A nanobody against a DUF503 domain protein

How do you hold on to a surface that is greasy and charged at once? Our target, a DUF503 domain-containing protein from Chloroflexota, offers strands and a neighbouring helix where valines and leucines lie among lysine, arginine and glutamate. A binder has to cover the hydrocarbon while giving those charges acceptable neighbours.

Here is the target: MNVAVCALKFRLPENHSLKGKRQIVHSITGRLQNRFHVTAAEVEGQGLWQVCTIGIACVSNCGEHARETIEHAVAFVVEGYPDIEVLGVRMEVIPVD

And here is the starting nanobody: QVQLQESGGGLVQPGGSLRLSCAASGDISSILASGWYRQSPGKQRELVATIANDGYTLHVYSVKGRFTISRENAKNAWYLQMNSLKPEDTGVYYCHAGFEYRPPSWGQGTQVTVSS

Predicted starting complex, target first:
Amino acid sequence: MNVAVCALKFRLPENHSLKGKRQIVHSITGRLQNRFHVTAAEVEGQGLWQVCTIGIACVSNCGEHARETIEHAVAFVVEGYPDIEVLGVRMEVIPVD
Amino acid sequence: QVQLQESGGGLVQPGGSLRLSCAASGDISSILASGWYRQSPGKQRELVATIANDGYTLHVYSVKGRFTISRENAKNAWYLQMNSLKPEDTGVYYCHAGFEYRPPSWGQGTQVTVSS
Repeated sequence: MNVAVCALKFRLPENHSLKGKRQIVHSITGRLQNRFHVTAAEVEGQGLWQVCTIGIACVSNCGEHARETIEHAVAFVVEGYPDIEVLGVRMEVIPVD
Repeated sequence: QVQLQESGGGLVQPGGSLRLSCAASGDISSILASGWYRQSPGKQRELVATIANDGYTLHVYSVKGRFTISRENAKNAWYLQMNSLKPEDTGVYYCHAGFEYRPPSWGQGTQVTVSS
């Protein structure tokens, strides 16, 4: 069993409230979960208005498929939310067992 | 403050190559992300590629395998190597420096035109 994990850090330059950030984060995580069947949540910066780190994880019996799923999910966010400013991407595939 | 200066744009035929350069000066130690965005007339500016301080790179799907971002820390510069250029790649390319707690710095933009 393999787990692919990713931390996607980004800035929301047009967002000016914590409520607005929560709505954007909810939209991103909900769409990731629905389209890619991944776990997604904000993992850092919950009190910040314009900076967000979203954690994304999925499991597979094939680490390559897990990594590809995460890469598609990241691309979906980056290309589907053109107003975000990407600050970092960290990705790892972890064998379990 | 961080000032960014692009170079390397131009006119090239489809299938050709260009290399963009971005030179950074000022408070460069505060840069969290170094990247390239592009904009065609009438469209929003879009990410092309970005490189984090630890060297992890992200390229959007439309350029993956054709473009390569790199960073040269000794010169406070980063580059976009653009191979197998297509007409769809035409636009103004901006270098980008991202910061955690303040607005980004942008270069002035360099025109890339892919046309026969």

Nothing here is measured in an experiment; the structures and the effects on binding are all computational predictions. Residues are numbered sequentially along each chain, not by an antibody scheme. Every mutation is in the binder, and each variant is compared with the best design so far, which I call the reference.

1. If we introduce His96 to Lys and Glu100 to Tyr, both in CDR3, binding is predicted to weaken sharply. In the reference, His96 hydrogen-bonds to target Glu85, and Glu100 forms a salt bridge with target Lys9. The variant cannot be placed reliably on the target, and with two mutations we cannot assign the blame.

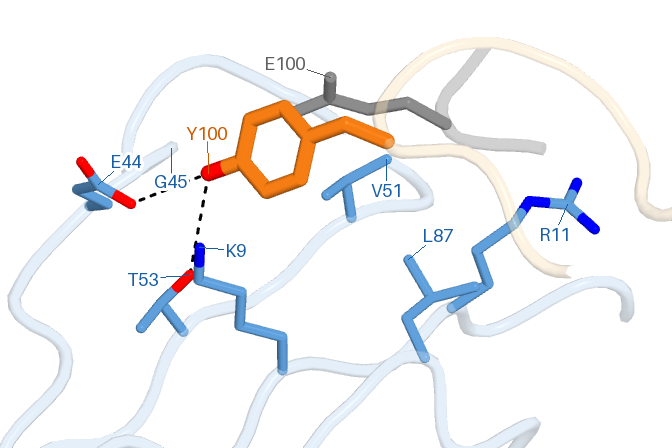
Glu100 to Tyr near target Lys9, Arg11 and Val51, with the old side chain gray, the new one orange and target residues blue. In every panel, a dashed line is a polar contact in that particular model; only those that persist from model to model count as bonds in the text.

2. Predicted affinity for the Gly98 to Met variant goes far down. This CDR3 glycine only grazes target Glu85 and Leu87, and with methionine no dependable complex emerges. Perhaps there is no room for a side chain, or the loop needs glycine's backbone freedom.

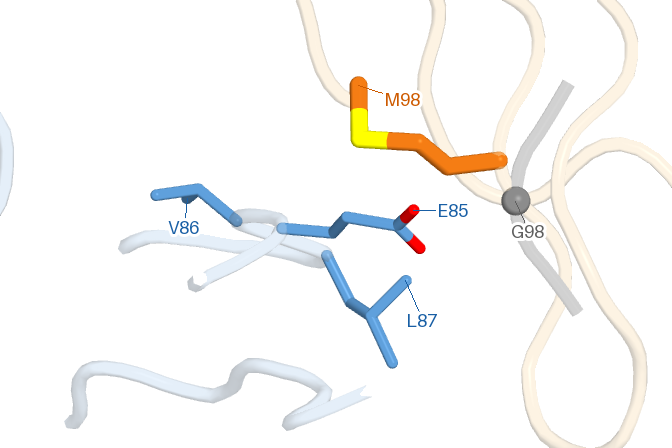
Gly98 to Met beside target Glu85, Val86 and Leu87.

3. What Gly98 to Tyr does, basically, is cut predicted binding drastically. Again the light contact with target Glu85 and Leu87 gives way to an uncertain placement. A flexible chain and an aromatic ring fare alike, which suggests the position needs to stay small.

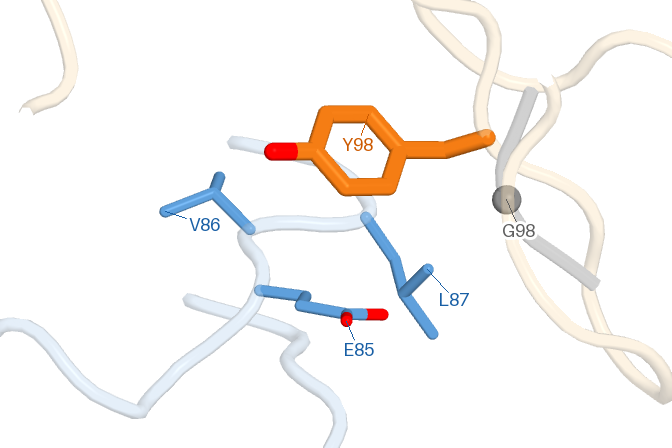
Gly98 to Tyr beside target Glu85, Val86 and Leu87.

4. For the Glu100 to Arg variant, modelled binding deteriorates badly. The glutamate pairs with target Lys9 while its backbone hydrogen-bonds to target Arg11. We get no trustworthy structure with arginine, but a positive charge beside those two would plausibly be repelled.

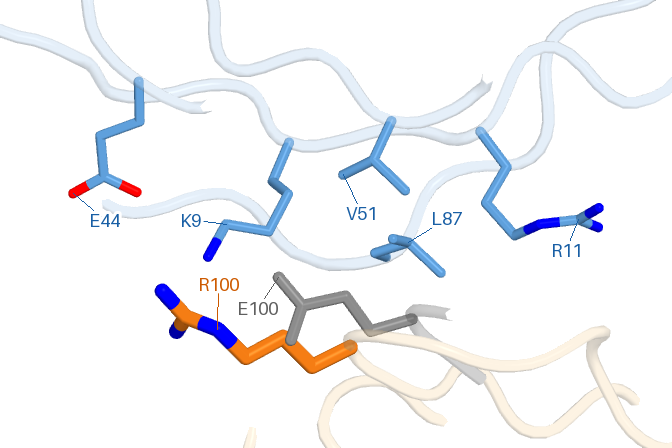
Glu100 to Arg near target Lys9, Arg11 and Glu44.

5. Following Arg102 to Leu, the target is expected to be bound better than by the reference. This CDR3 position makes a backbone hydrogen bond to target Arg11 both before and after, so the contacts do not explain the gain. Removing a positive charge near that arginine may help. We carry Leu102 forward.

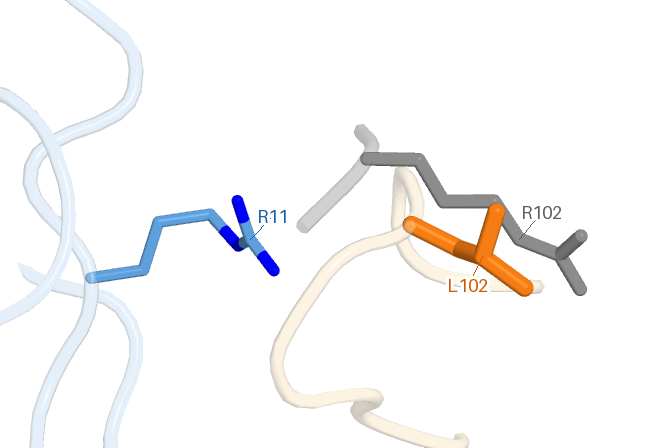
Arg102 to Leu beside target Arg11.

6. With Tyr56 to His and Glu100 to Tyr, affinity is estimated to be higher than the reference's. In CDR2, position 56 shifts from target Val89 and Met91 to target Arg90. Tyr100 gives up the salt bridge but lies against target Lys9, Leu48 and Val51, keeping its backbone bond to target Arg11. A ring can cover both those aliphatic residues and the lysine's hydrocarbon stem.

Meanwhile, binder Thr50 loses touch with target Val86, and binder Phe99 and Leu102 lose their backbone bonds to target Arg11. We cannot divide the credit, and both mutations join the reference. Since Tyr100 can be accommodated, Lys96 becomes the likelier culprit in variant 1.

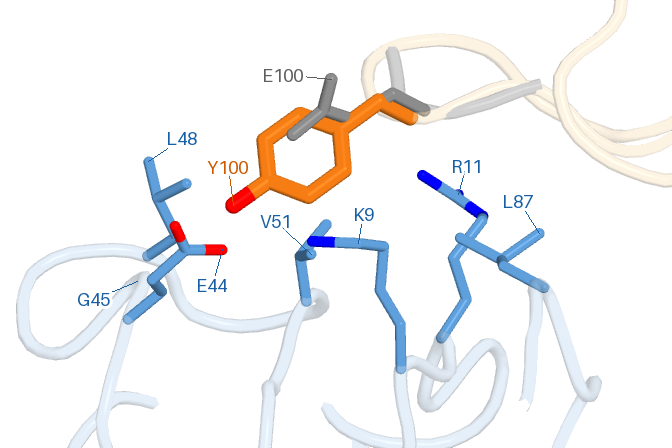
Glu100 to Tyr among target Lys9, Arg11, Leu48 and Val51.

7. If we introduce Asn53 to Ser and Tyr100 to Glu, predicted binding stays about the same. Position 53, in CDR2, has no lasting target contact either way. Glu100 trades the contacts with target Leu48 and Val51 for the old salt bridge, and the backbone bonds from binder Phe99 and Leu102 return. These look like two comparable ways of meeting target Lys9. The reference is unchanged.

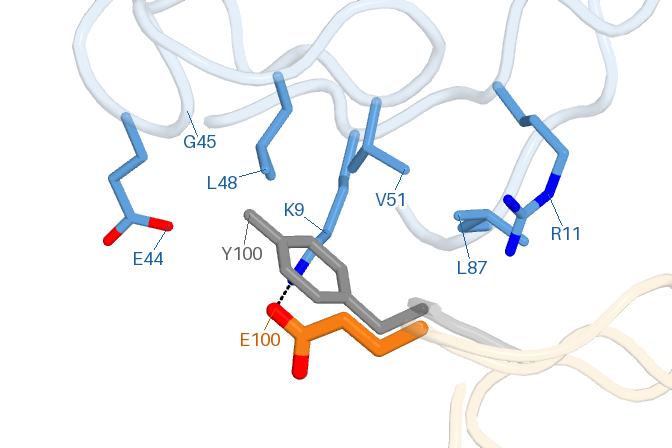
Tyr100 to Glu among target Lys9, Arg11, Leu48 and Val51.

8. Predicted affinity for the Leu102 to Ala variant holds roughly level. Leucine only brushes target Arg11 here, whereas alanine makes a backbone hydrogen bond to it. Elsewhere, the backbone bond between binder Tyr61 and target Glu79 goes. The leucine side chain seems to contribute little, though it stays in the reference.

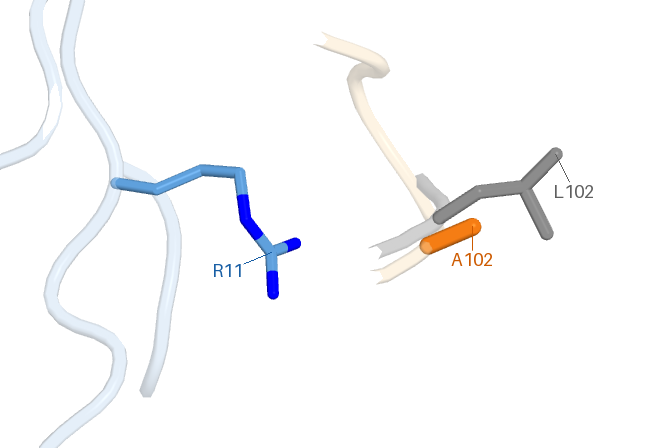
Leu102 to Ala beside target Arg11.

9. What Leu32 to Gly and His56 to Asn do together is greatly reduce predicted binding. Leu32, in CDR1, rests on target Leu87, and His56 on target Arg90. The variant has no well-defined bound arrangement. Both side chains shrink, and either loss could matter.

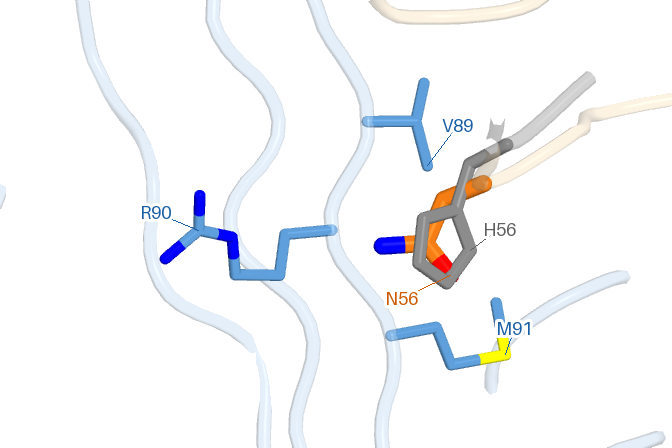
His56 to Asn near target Val89, Arg90 and Met91.

10. For the variant with Leu32 to Ala and Tyr100 to Phe, computed binding deteriorates. Alanine hardly reaches target Leu87. Phenylalanine keeps target Lys9 and picks up Leu87, but loses target Leu48, Val51 and the backbone bond to Arg11. Binder Tyr61 gains a hydrogen bond to the backbone of target His72, apparently without compensating. Both variants that trim Leu32 suffer, although neither isolates it.

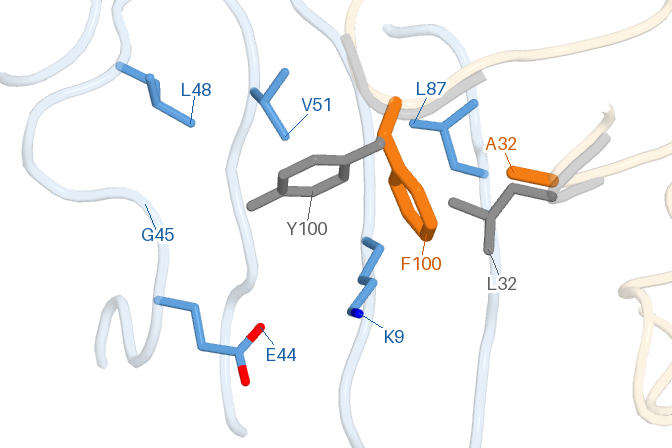
Tyr100 to Phe and Leu32 to Ala, with target Lys9, Leu48, Val51 and Leu87.

11. Following Pro104 to Gly, the target is expected to be bound better than by the reference. The proline sits against target Glu85, which glycine scarcely contacts. But binder Trp106 now settles against that glutamate, Thr50 regains target Val86, and Leu102 recovers its backbone bond to target Arg11. My reading is that a freer CDR3 backbone lets the neighbours seat themselves better. We carry Gly104 forward.

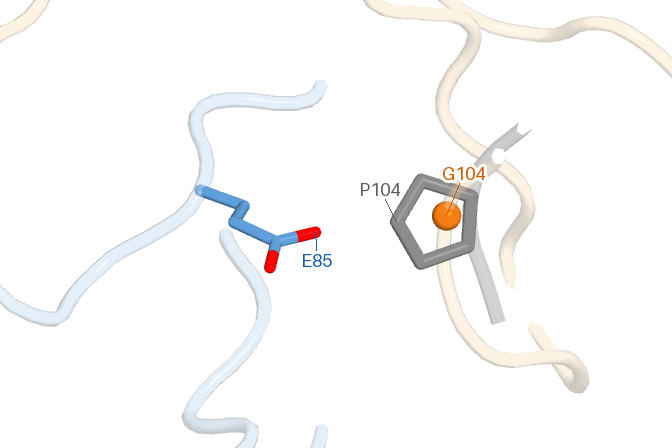
Pro104 to Gly beside target Glu85.

12. On this new reference, the Leu102 to Ala variant's affinity is estimated to be close to unchanged. Both residues make the backbone bond to target Arg11, while the salt bridge from binder Lys64 to target Glu71 drops out. We keep leucine, but the gain in variant 5 probably comes from removing arginine.

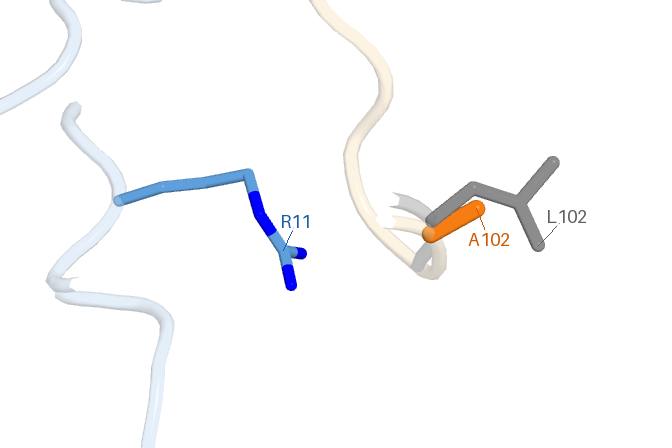
Leu102 to Ala beside target Arg11.

13. If we introduce Gly104 to His, binding is predicted to weaken severely. Glycine just skims target Glu85, and with histidine the binder finds no convincing position. Since the compact proline is tolerated, the protruding ring may be crowding this corner.

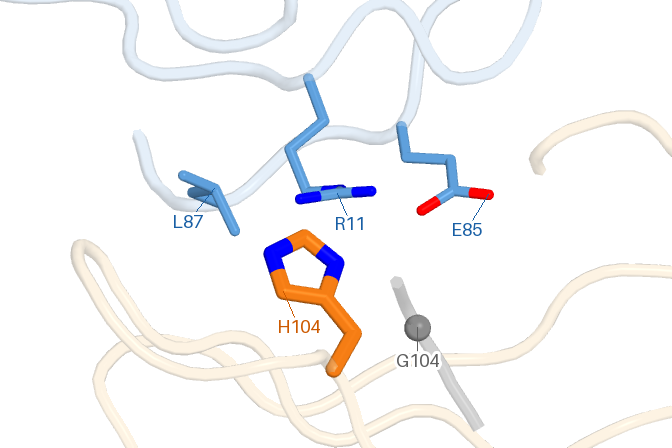
Gly104 to His near target Arg11, Glu85 and Leu87.

14. Predicted affinity with Phe99 to Tyr and Leu102 to Ala stays about the same. Either ring at CDR3 position 99 makes only glancing contact with target Arg11 and Leu87, so the hydroxyl seems to add little. Ala102 keeps the backbone bond, and binder Gly104 gains one to target Glu85. Neither mutation is kept.

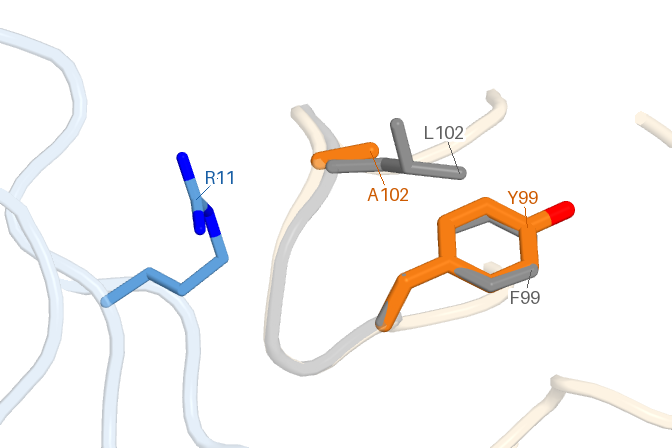
Phe99 to Tyr and Leu102 to Ala near target Arg11.

15. What His56 to Tyr and Tyr100 to Leu do is reduce predicted binding by a wide margin. Position 56 leaves target Arg90 and returns to Val89 and Met91. Leu100 retains the backbone bond to target Arg11 but loses target Lys9, Leu48 and Val51, even as binder Gly104 bonds to target Glu85. Leucine offers neither tyrosine's reach nor glutamate's charge, though the change at 56 may share responsibility.

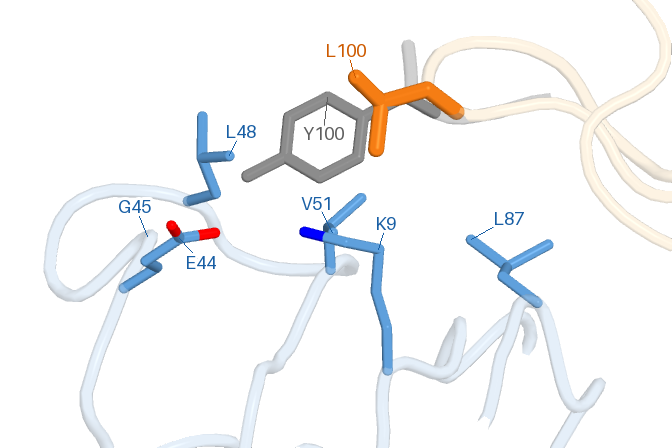
Tyr100 to Leu near target Lys9, Leu48 and Val51.

16. For the Tyr100 to Arg variant, modelled binding deteriorates. The backbone bond to target Arg11 survives, and binder Gly104 gains its bond to target Glu85. But the ring's contacts are replaced by a positive charge close to target Lys9, which supports the repulsion we suspected in variant 4.

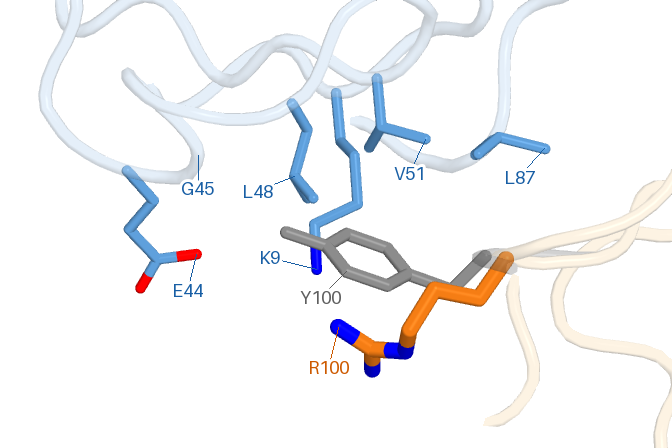
Tyr100 to Arg near target Lys9, Leu48 and Val51.

17. Following Asp54 to Arg, the target is expected to be bound less well than by the reference. This CDR2 aspartate forms a salt bridge with target Arg90. Arginine still touches that residue, but attraction becomes likely repulsion, and the added bond from binder Gly104 to target Glu85 does not make up for it.

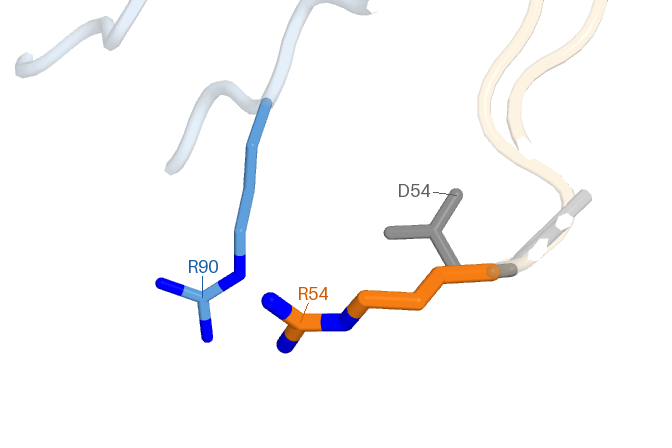
Asp54 to Arg beside target Arg90.

So the best design is variant 11, carrying Tyr56 to His, Glu100 to Tyr, Arg102 to Leu and Pro104 to Gly. It is predicted to bind far better than the starting nanobody, with a confidently modelled interface.

Here is its sequence: QVQLQESGGGLVQPGGSLRLSCAASGDISSILASGWYRQSPGKQRELVATIANDGHTLHVYSVKGRFTISRENAKNAWYLQMNSLKPEDTGVYYCHAGFYYLPGSWGQGTQVTVSS

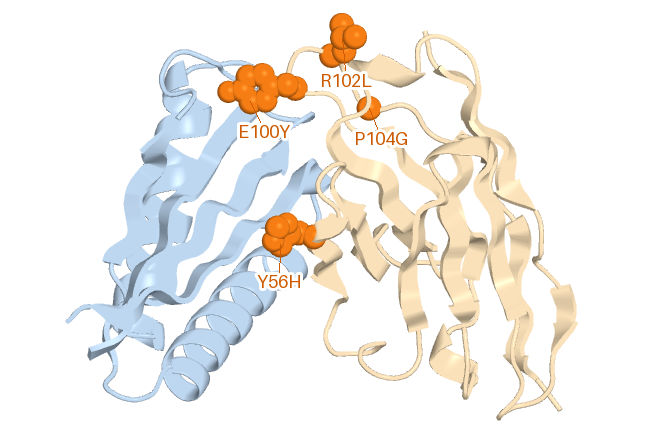
The final complex, target pale blue and binder pale orange, with side chains that differ from the start as orange spheres.

What does this target want? The predictions favor a hydrophobic centre, with binder Leu32 and Ala33 on target Leu87, Leu47 and Thr50 on target Val86, and Leu58 on target Val74 and Val89. Binder Tyr37 hydrogen-bonds to the target strand's backbone, Tyr61 and Lys64 hold the helix, and His96 and Trp106 meet target Glu85. Most of these positions are never varied, so their roles rest on the modelled structure alone.

Around that centre, the predictions favor an acid at binder position 54, with His56 alongside, to meet target Arg90. They favor tyrosine or glutamate at 100, facing target Lys9, and a neutral residue such as leucine or alanine at 102, where the backbone makes the bond. Glycine does best at 98 and 104. What they argue against is bulk at those two glycines, positive charge at 54, 100 or 102, and, less certainly, trimming Leu32 or replacing His96 with lysine.